Reading a minibinder interface through single replacements

The target is a biotin/lipoyl attachment domain-containing protein from the Bacteroidota/Chlorobiota group.

Target sequence: MIELKPNQLVIDDTVYETKLTRKFRFRKKYEAPNPKHLNAFIPGVISDIYVKPGQHVKEGDKILILEAMKMKNTVTSEITGKVKEIKVTSGKMVTKNQLLIEFE

Starting binder: SMRDEVKALVRAIMRKQGILGKVSERKIDRITDLTLETMEEYGIEPPSNIRMLAKMWIQNVLQ

Predicted structure:
């Protein structure tokens, strides 16, 4: 595991130094996001789900629609992998950071 | 500044998507400002949720 410096932000496998990342990381112990978890980044309603348990996806594939801020937001996969479990159903209201999809 | 850092994040995402040179500076600024506004409104903190939030605004501004 590559150890990140306190002032670095990882974007698309590229490490960037930002003042924003430095400030937040020093206030909290930095832990990399779990790449096997797709969490809601804002509160909203799940309107469509495009994947099924056992399905292989590639980075960029459509996973679901999160309806928030009066918009239908297409959420795509951040990884290439296999869907392990879908923790939500269409029509469900979700909160910030709620686990939606687990990958293998 | 925080704005400069979010703008750099937006540009990095656009670069990976292959669209950075095809998007006007005005749209990059709008996406940056919408991302910042949403961060403040929902209490979103780096690193995990800001990248997906920026991706959302990129999609919704450029469609």
């Amino acid at each position: 595991m590559i150890e990140l410096k306190p002032n670095q932000l990882v974007i698309d496998d590229t490490v960037y130094e930002t003042k924003l990342t430095r400030k937040f990381r020093f206030r909290k112990k930095y832990e990399a996001p779990n790449p096997k978890h797709l969490n809601a980044f804002i509160p909203g309603v799940i309107s469509d789900i495009y994947v099924k348990p056992g399905q292989h996806v590639k980075e960029g594939d459509k996973i679901l629609i999160l309806e928030a801020m009066k918009m239908k937001n297409t959420v795509t996969s951040e990884i290439t992998g296999k869907v392990k479990e879908i923790k939500v159903t269409s029509g469900k209201m979700v909160t910030k950071n709620q686990l939606l999809i687990e990958f293998e | 500044s925080m704005r400069d850092e979010v703008k750099a994040l937006v540009r990095a995402i656009m670069r990976k998507q292959g669209i950075l040179g095809k998007v006007s500076e005005r749209k990059i600024d709008r996406i940056t400002d919408l991302t910042l506004e949403t961060m403040e409104e929902y209490g979103i903190e780096p690193p995990s949720n800001i990248r997906m939030l920026a991706k959302m605004w990129i999609q919704n501004v450029l469609q």

Every structure here is computed, and every binding outcome is inferred from those models rather than measured.

Trial 1. How does the Met56Ala replacement, in the binder's third helix, alter the interaction with the target?

Result: The interaction is predicted to be enhanced, and this variant becomes the current lead. Methionine rests against target Phe41, Met69 and Asn73, whereas alanine reaches only Phe41. The binder shifts, giving up two other contacts while its Ile44 meets target Ile42 and its Leu53 meets target Met69. The smaller side chain may let the helix settle more comfortably.

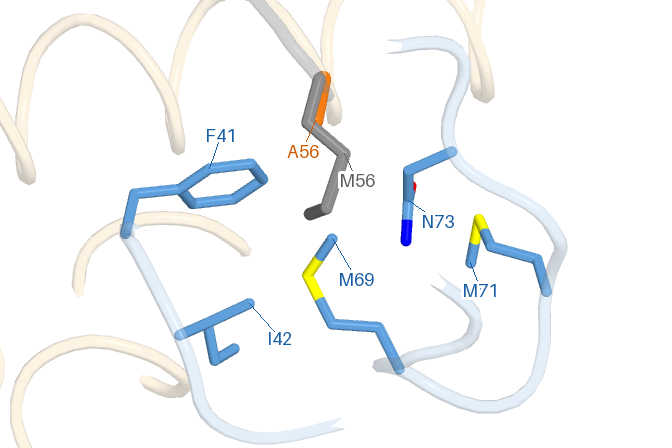
Met56Ala near target Phe41, Met69 and Asn73, with the old side chain gray, the new one orange and target residues blue. Throughout, dashed lines are the polar contacts of just the one model drawn; a bond that most other predictions lack is treated as absent in the text.

Trial 2. What is the verdict on Asn49His, in the same helix?

Result: Unfavourable, with weaker predicted binding. Both residues lie against target Phe41 and hydrogen-bond to target Asn97. Histidine also presses on Asn97, and the binder moves, so the ring may be too bulky here.

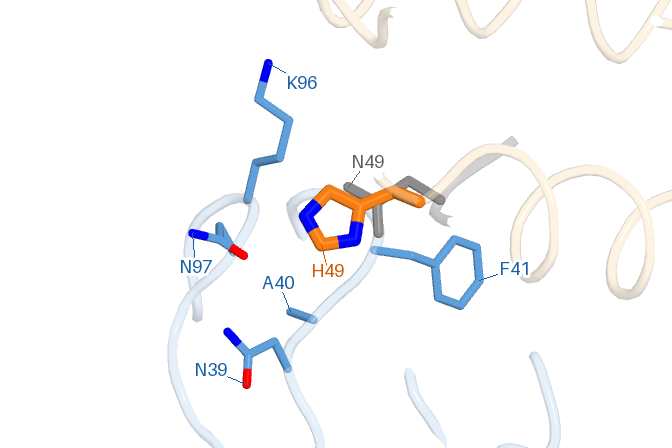
Asn49His near target Phe41 and Asn97.

Trial 3. Is binding stronger or weaker with Leu53Ile, one turn further along?

Result: Weaker, by prediction. The side chain keeps target Phe41 but trades Met69 for Ile42. The shifted binder gains two hydrogen bonds, yet loses the one from its Gly43 backbone to target Lys96, along with the Ile44 contact. Branching close to the backbone probably fits less well than leucine's shape.

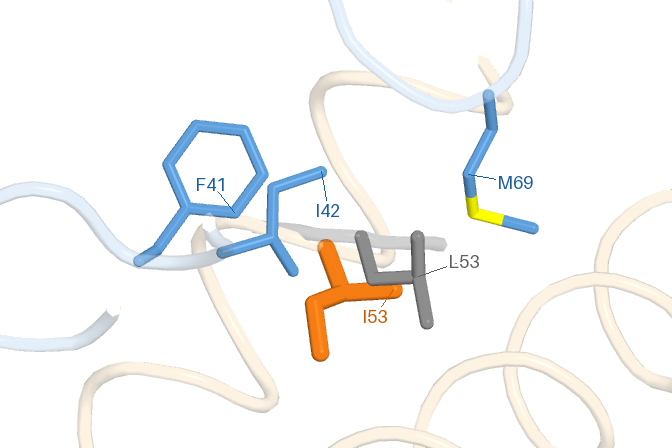
Leu53Ile near target Phe41, Ile42 and Met69.

Trial 4. How does Pro46Glu, in the loop before the third helix, change the interaction?

Result: The modelled interaction is enhanced, and Glu46 joins Ala56 in the current lead. Proline only grazes target Phe24 and Asn97, while glutamate lies against target Tyr30. Its longer reach, or a more flexible loop, may account for the gain.

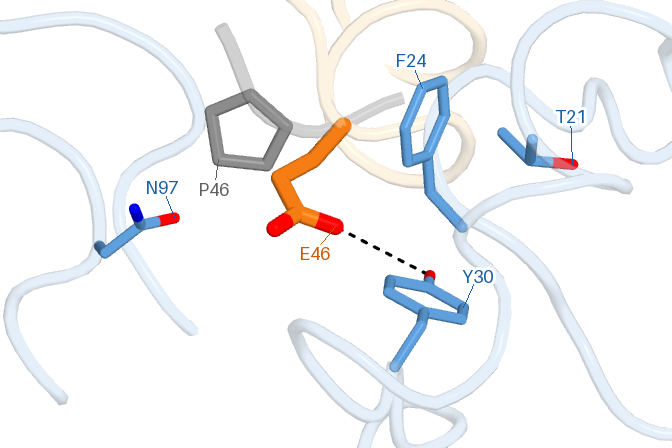
Pro46Glu near target Phe24, Tyr30 and Asn97.

Trial 5. What is the verdict on Leu9Val, in the first helix?

Result: Neutral, with predicted binding about unchanged, so Leu9 stays. Leucine has no consistent target contact at this stage, and valine merely brushes target Leu20, leaving little to gain or lose.

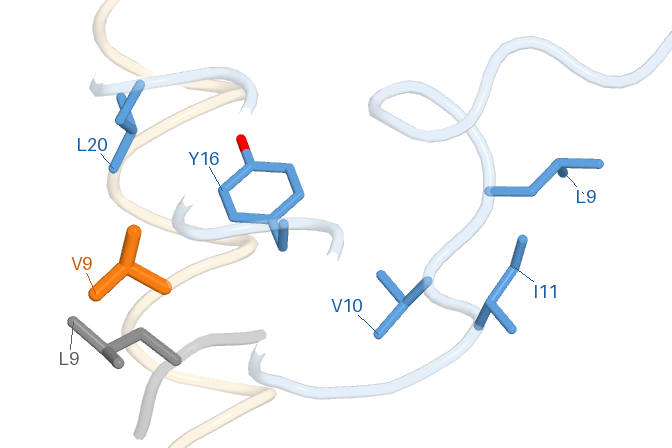
Leu9Val near target Ile11, Tyr16 and Leu20.

Trial 6. Does Leu53Phe, in the third helix, make binding stronger or weaker?

Result: Much weaker, according to the prediction. Leucine sits against target Phe41 in the current lead, but the phenylalanine variant cannot be placed reliably on the target. Together with the isoleucine trial, this suggests that the site needs a particular shape as well as hydrophobicity.

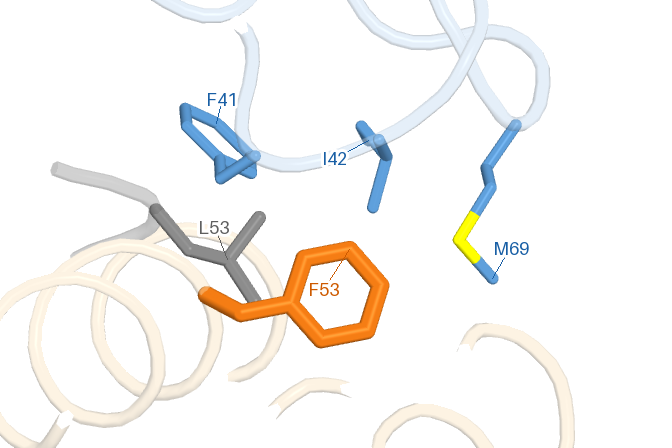
Leu53Phe near target Phe41, Ile42 and Met69.

Trial 7. What does Pro47Asp, at the start of the third helix, do to the interaction?

Result: The predicted interaction is diminished. Proline rests on target Tyr30, whereas aspartate forms a salt bridge with target Arg27, and binder Ser48 loses touch with target Pro33. The new charge pair apparently cannot make up for proline's rigid ring and its fit against tyrosine.

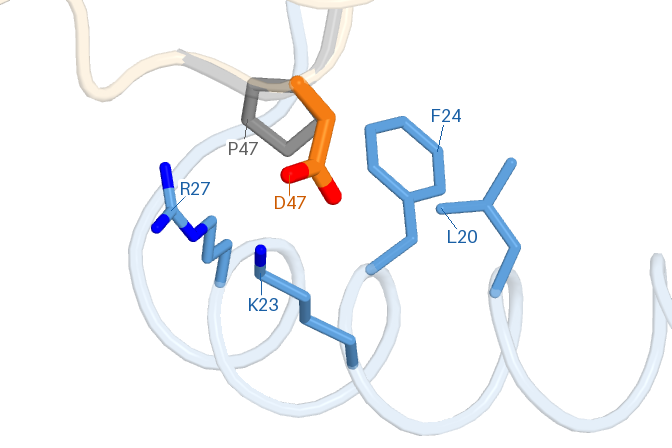
Pro47Asp near target Phe24 and Arg27, with the old binder laid onto the new pose.

Trial 8. What is the verdict on Ser48Met, the next position along?

Result: Neutral; computed binding hardly changes, and Ser48 stays. Both side chains touch only target Pro33. Binder Met2 and Glu5 pick up contacts around target Lys19 and Leu20, without evident benefit.

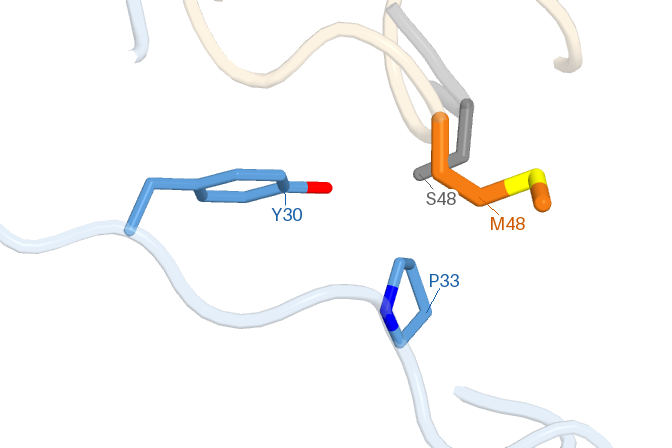
Ser48Met near target Tyr30 and Pro33.

Trial 9. Is binding stronger or weaker with Asn49Asp, in the third helix?

Result: Far weaker in the model. Asparagine contacts target Phe41 and hydrogen-bonds to target Asn97, while aspartate leaves no dependable bound arrangement. It is similar in size but charged, and its side chain cannot donate a hydrogen bond. Since histidine also falls short, the site seems to prefer a small, neutral amide.

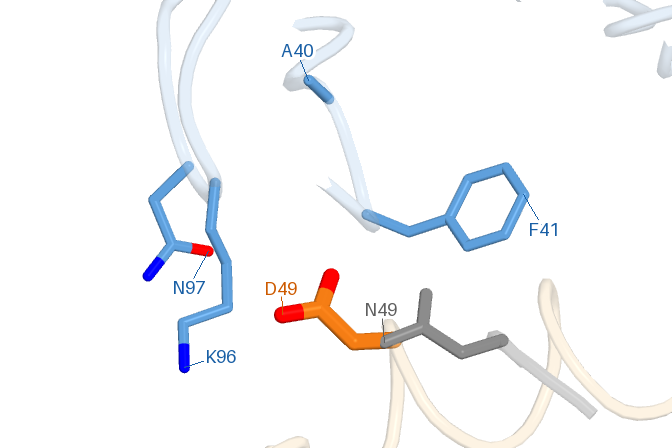
Asn49Asp near target Phe41, Lys96 and Asn97.

Trial 10. How does Ala8His, in the first helix, affect the interaction?

Result: It leaves the predicted interaction essentially unaltered and is not kept. Neither residue makes lasting contact with the target, which probably explains the indifference.

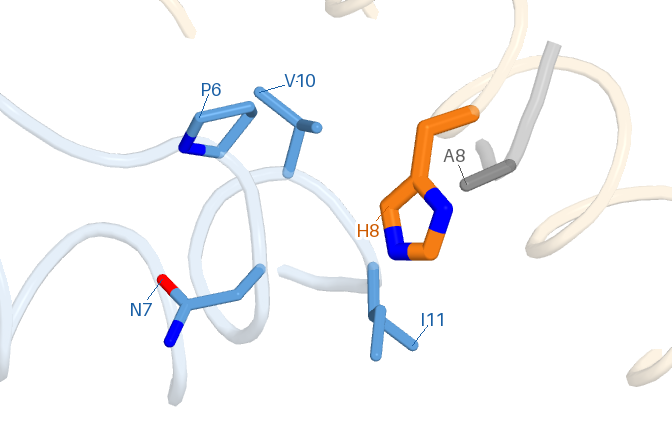
Ala8His near target Pro6, Asn7, Val10 and Ile11.

Trial 11. What is the verdict on Glu41Phe, in the second helix?

Result: Unfavourable, with weaker binding expected. Glutamate only skims target Met69, and phenylalanine finds no stable partner. So small a change in contacts does not explain the loss.

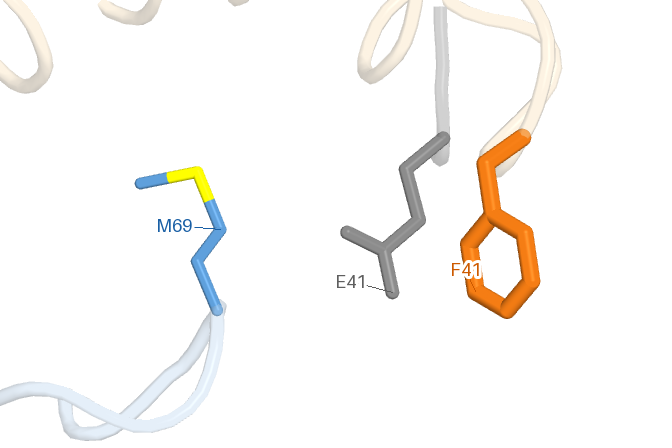
Glu41Phe near target Met69.

Trial 12. Does Ser48Tyr, early in the third helix, give stronger or weaker binding?

Result: Stronger, as modelled, and Tyr48 joins Glu46 and Ala56 in the current lead. Serine touches only target Pro33, while tyrosine spans Glu31, Ala32 and Pro33. The binder shifts, and its Glu5 gains a salt bridge to target Lys29, plus a hydrogen bond and packing with target Tyr30. A broad ring seems to cover this loop in a way that flexible methionine does not.

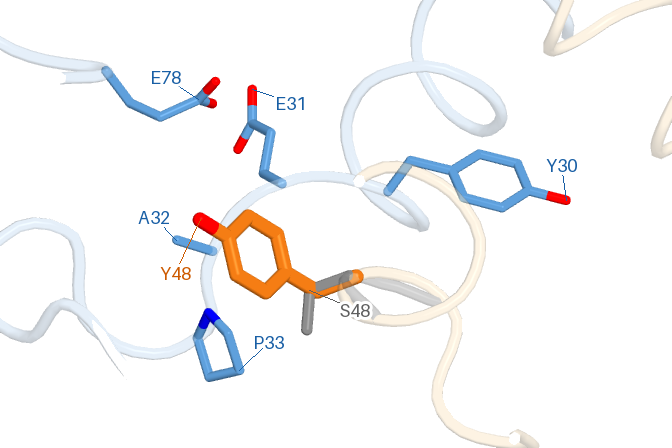
Ser48Tyr near target Glu31, Ala32 and Pro33, with the old binder laid onto the new pose.

Trial 13. How does Glu5Asp, in the first helix, alter the interaction?

Result: The computed interaction is about unaltered, so Glu5 stays. The shorter aspartate gives up glutamate's bonds to target Lys29 and Tyr30, only brushing those residues and Phe26. The bonds may contribute little, as is common where water competes for them.

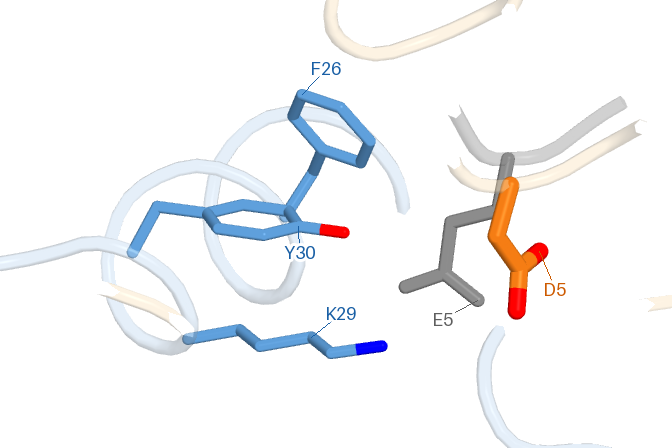
Glu5Asp near target Phe26, Lys29 and Tyr30.

Trial 14. What is the verdict on Glu5Lys, which reverses the charge there?

Result: Neutral, with similar predicted binding, and Glu5 again stays. Lysine loses the same bonds and just grazes target Tyr30, while binder Ala12 replaces Ala8 against target Phe26. This suggests that Tyr48's benefit does not depend on the Glu5 salt bridge.

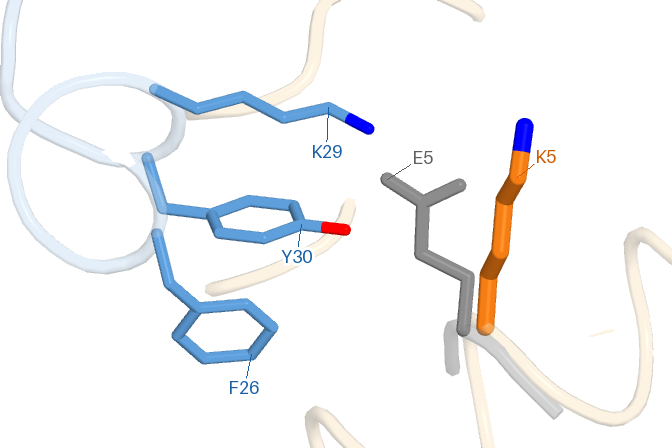
Glu5Lys near target Phe26, Lys29 and Tyr30.

Trial 15. Is binding stronger or weaker with Ile44Met, in the loop after the second helix?

Result: Neither; it is predicted to be about equal, and Ile44 remains. Both hydrophobic side chains lean on target Ile42. Binder Gly43's hydrogen bond to target Lys96 and Glu5's packing on target Tyr30 disappear at no clear cost.

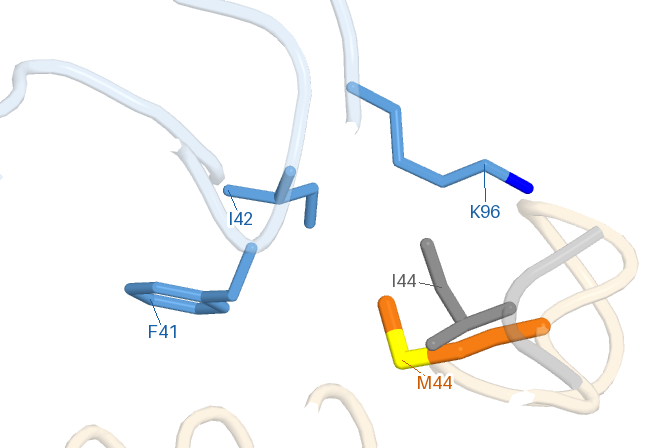
Ile44Met near target Phe41, Ile42 and Lys96.

Trial 16. What does Pro47Ile, at the head of the third helix, do to the interaction?

Result: The modelled interaction is greatly diminished. Proline now nestles against target Lys29 and Tyr30. Isoleucine keeps Lys29 but exchanges Tyr30 for target Leu9 and Leu20, as the binder moves and its Glu5 loses its partners. Both replacements at position 47 abandon Tyr30, suggesting that proline holds this end of the helix in place.

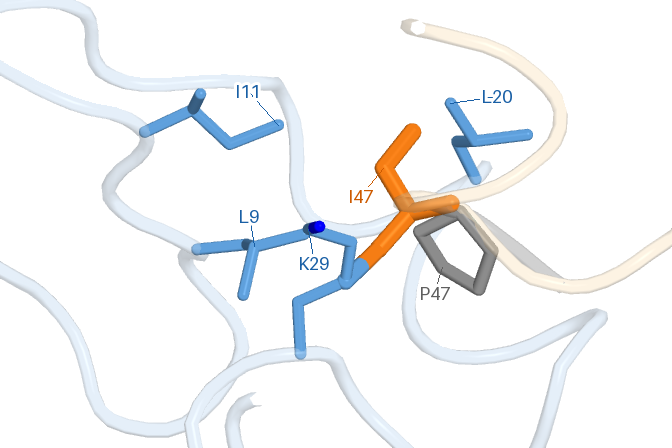
Pro47Ile near target Leu9, Leu20 and Lys29, with the old binder laid onto the new pose.

Trial 17. What is the verdict on Asn60Leu, late in the third helix?

Result: Neutral, with about the same expected binding, so Asn60 stays. Either residue rests on target Met71. Binder Met52 gains contact with target Glu78 while binder Trp57 loses Met71, perhaps an even trade.

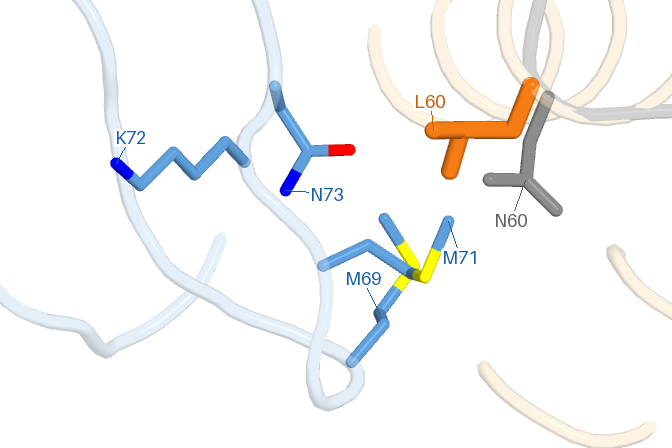
Asn60Leu near target Met71 and Asn73.

The best design overall is Pro46Glu/Ser48Tyr/Met56Ala, predicted to bind far better than the starting binder, with a confidently modelled interface.

Final binder: SMRDEVKALVRAIMRKQGILGKVSERKIDRITDLTLETMEEYGIEEPYNIRMLAKAWIQNVLQ

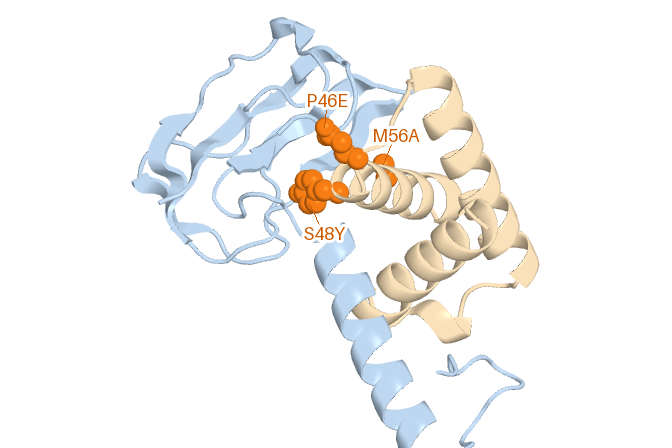
The whole final complex, with the target pale blue, the binder pale orange and the side chains that differ from the start as orange spheres.

The predictions favor an interface carried by the binder's third helix and the loop before it. Around target Phe41, they favor a small alanine at binder position 56, leucine at 53 and a neutral asparagine at 49 that hydrogen-bonds to target Asn97. Along the target's Lys29 to Pro33 stretch, they favor proline at binder position 47 and a broad tyrosine ring at 48. Glutamate is preferred to proline at 46, and in the final model it too hydrogen-bonds to target Asn97.

Binder Trp57 covers target Met69 and Met71, and binder Arg51 and Lys55 pair with target Glu78, though these positions go untested. Binder positions 5, 8, 9, 44 and 60 tolerate the replacements tried. The models argue against histidine or aspartate at 49, isoleucine or phenylalanine at 53, aspartate or isoleucine at 47, and phenylalanine at 41. Overall, they favor a close fit against target Phe41 and the Tyr30 region more consistently than added salt bridges or hydrogen bonds.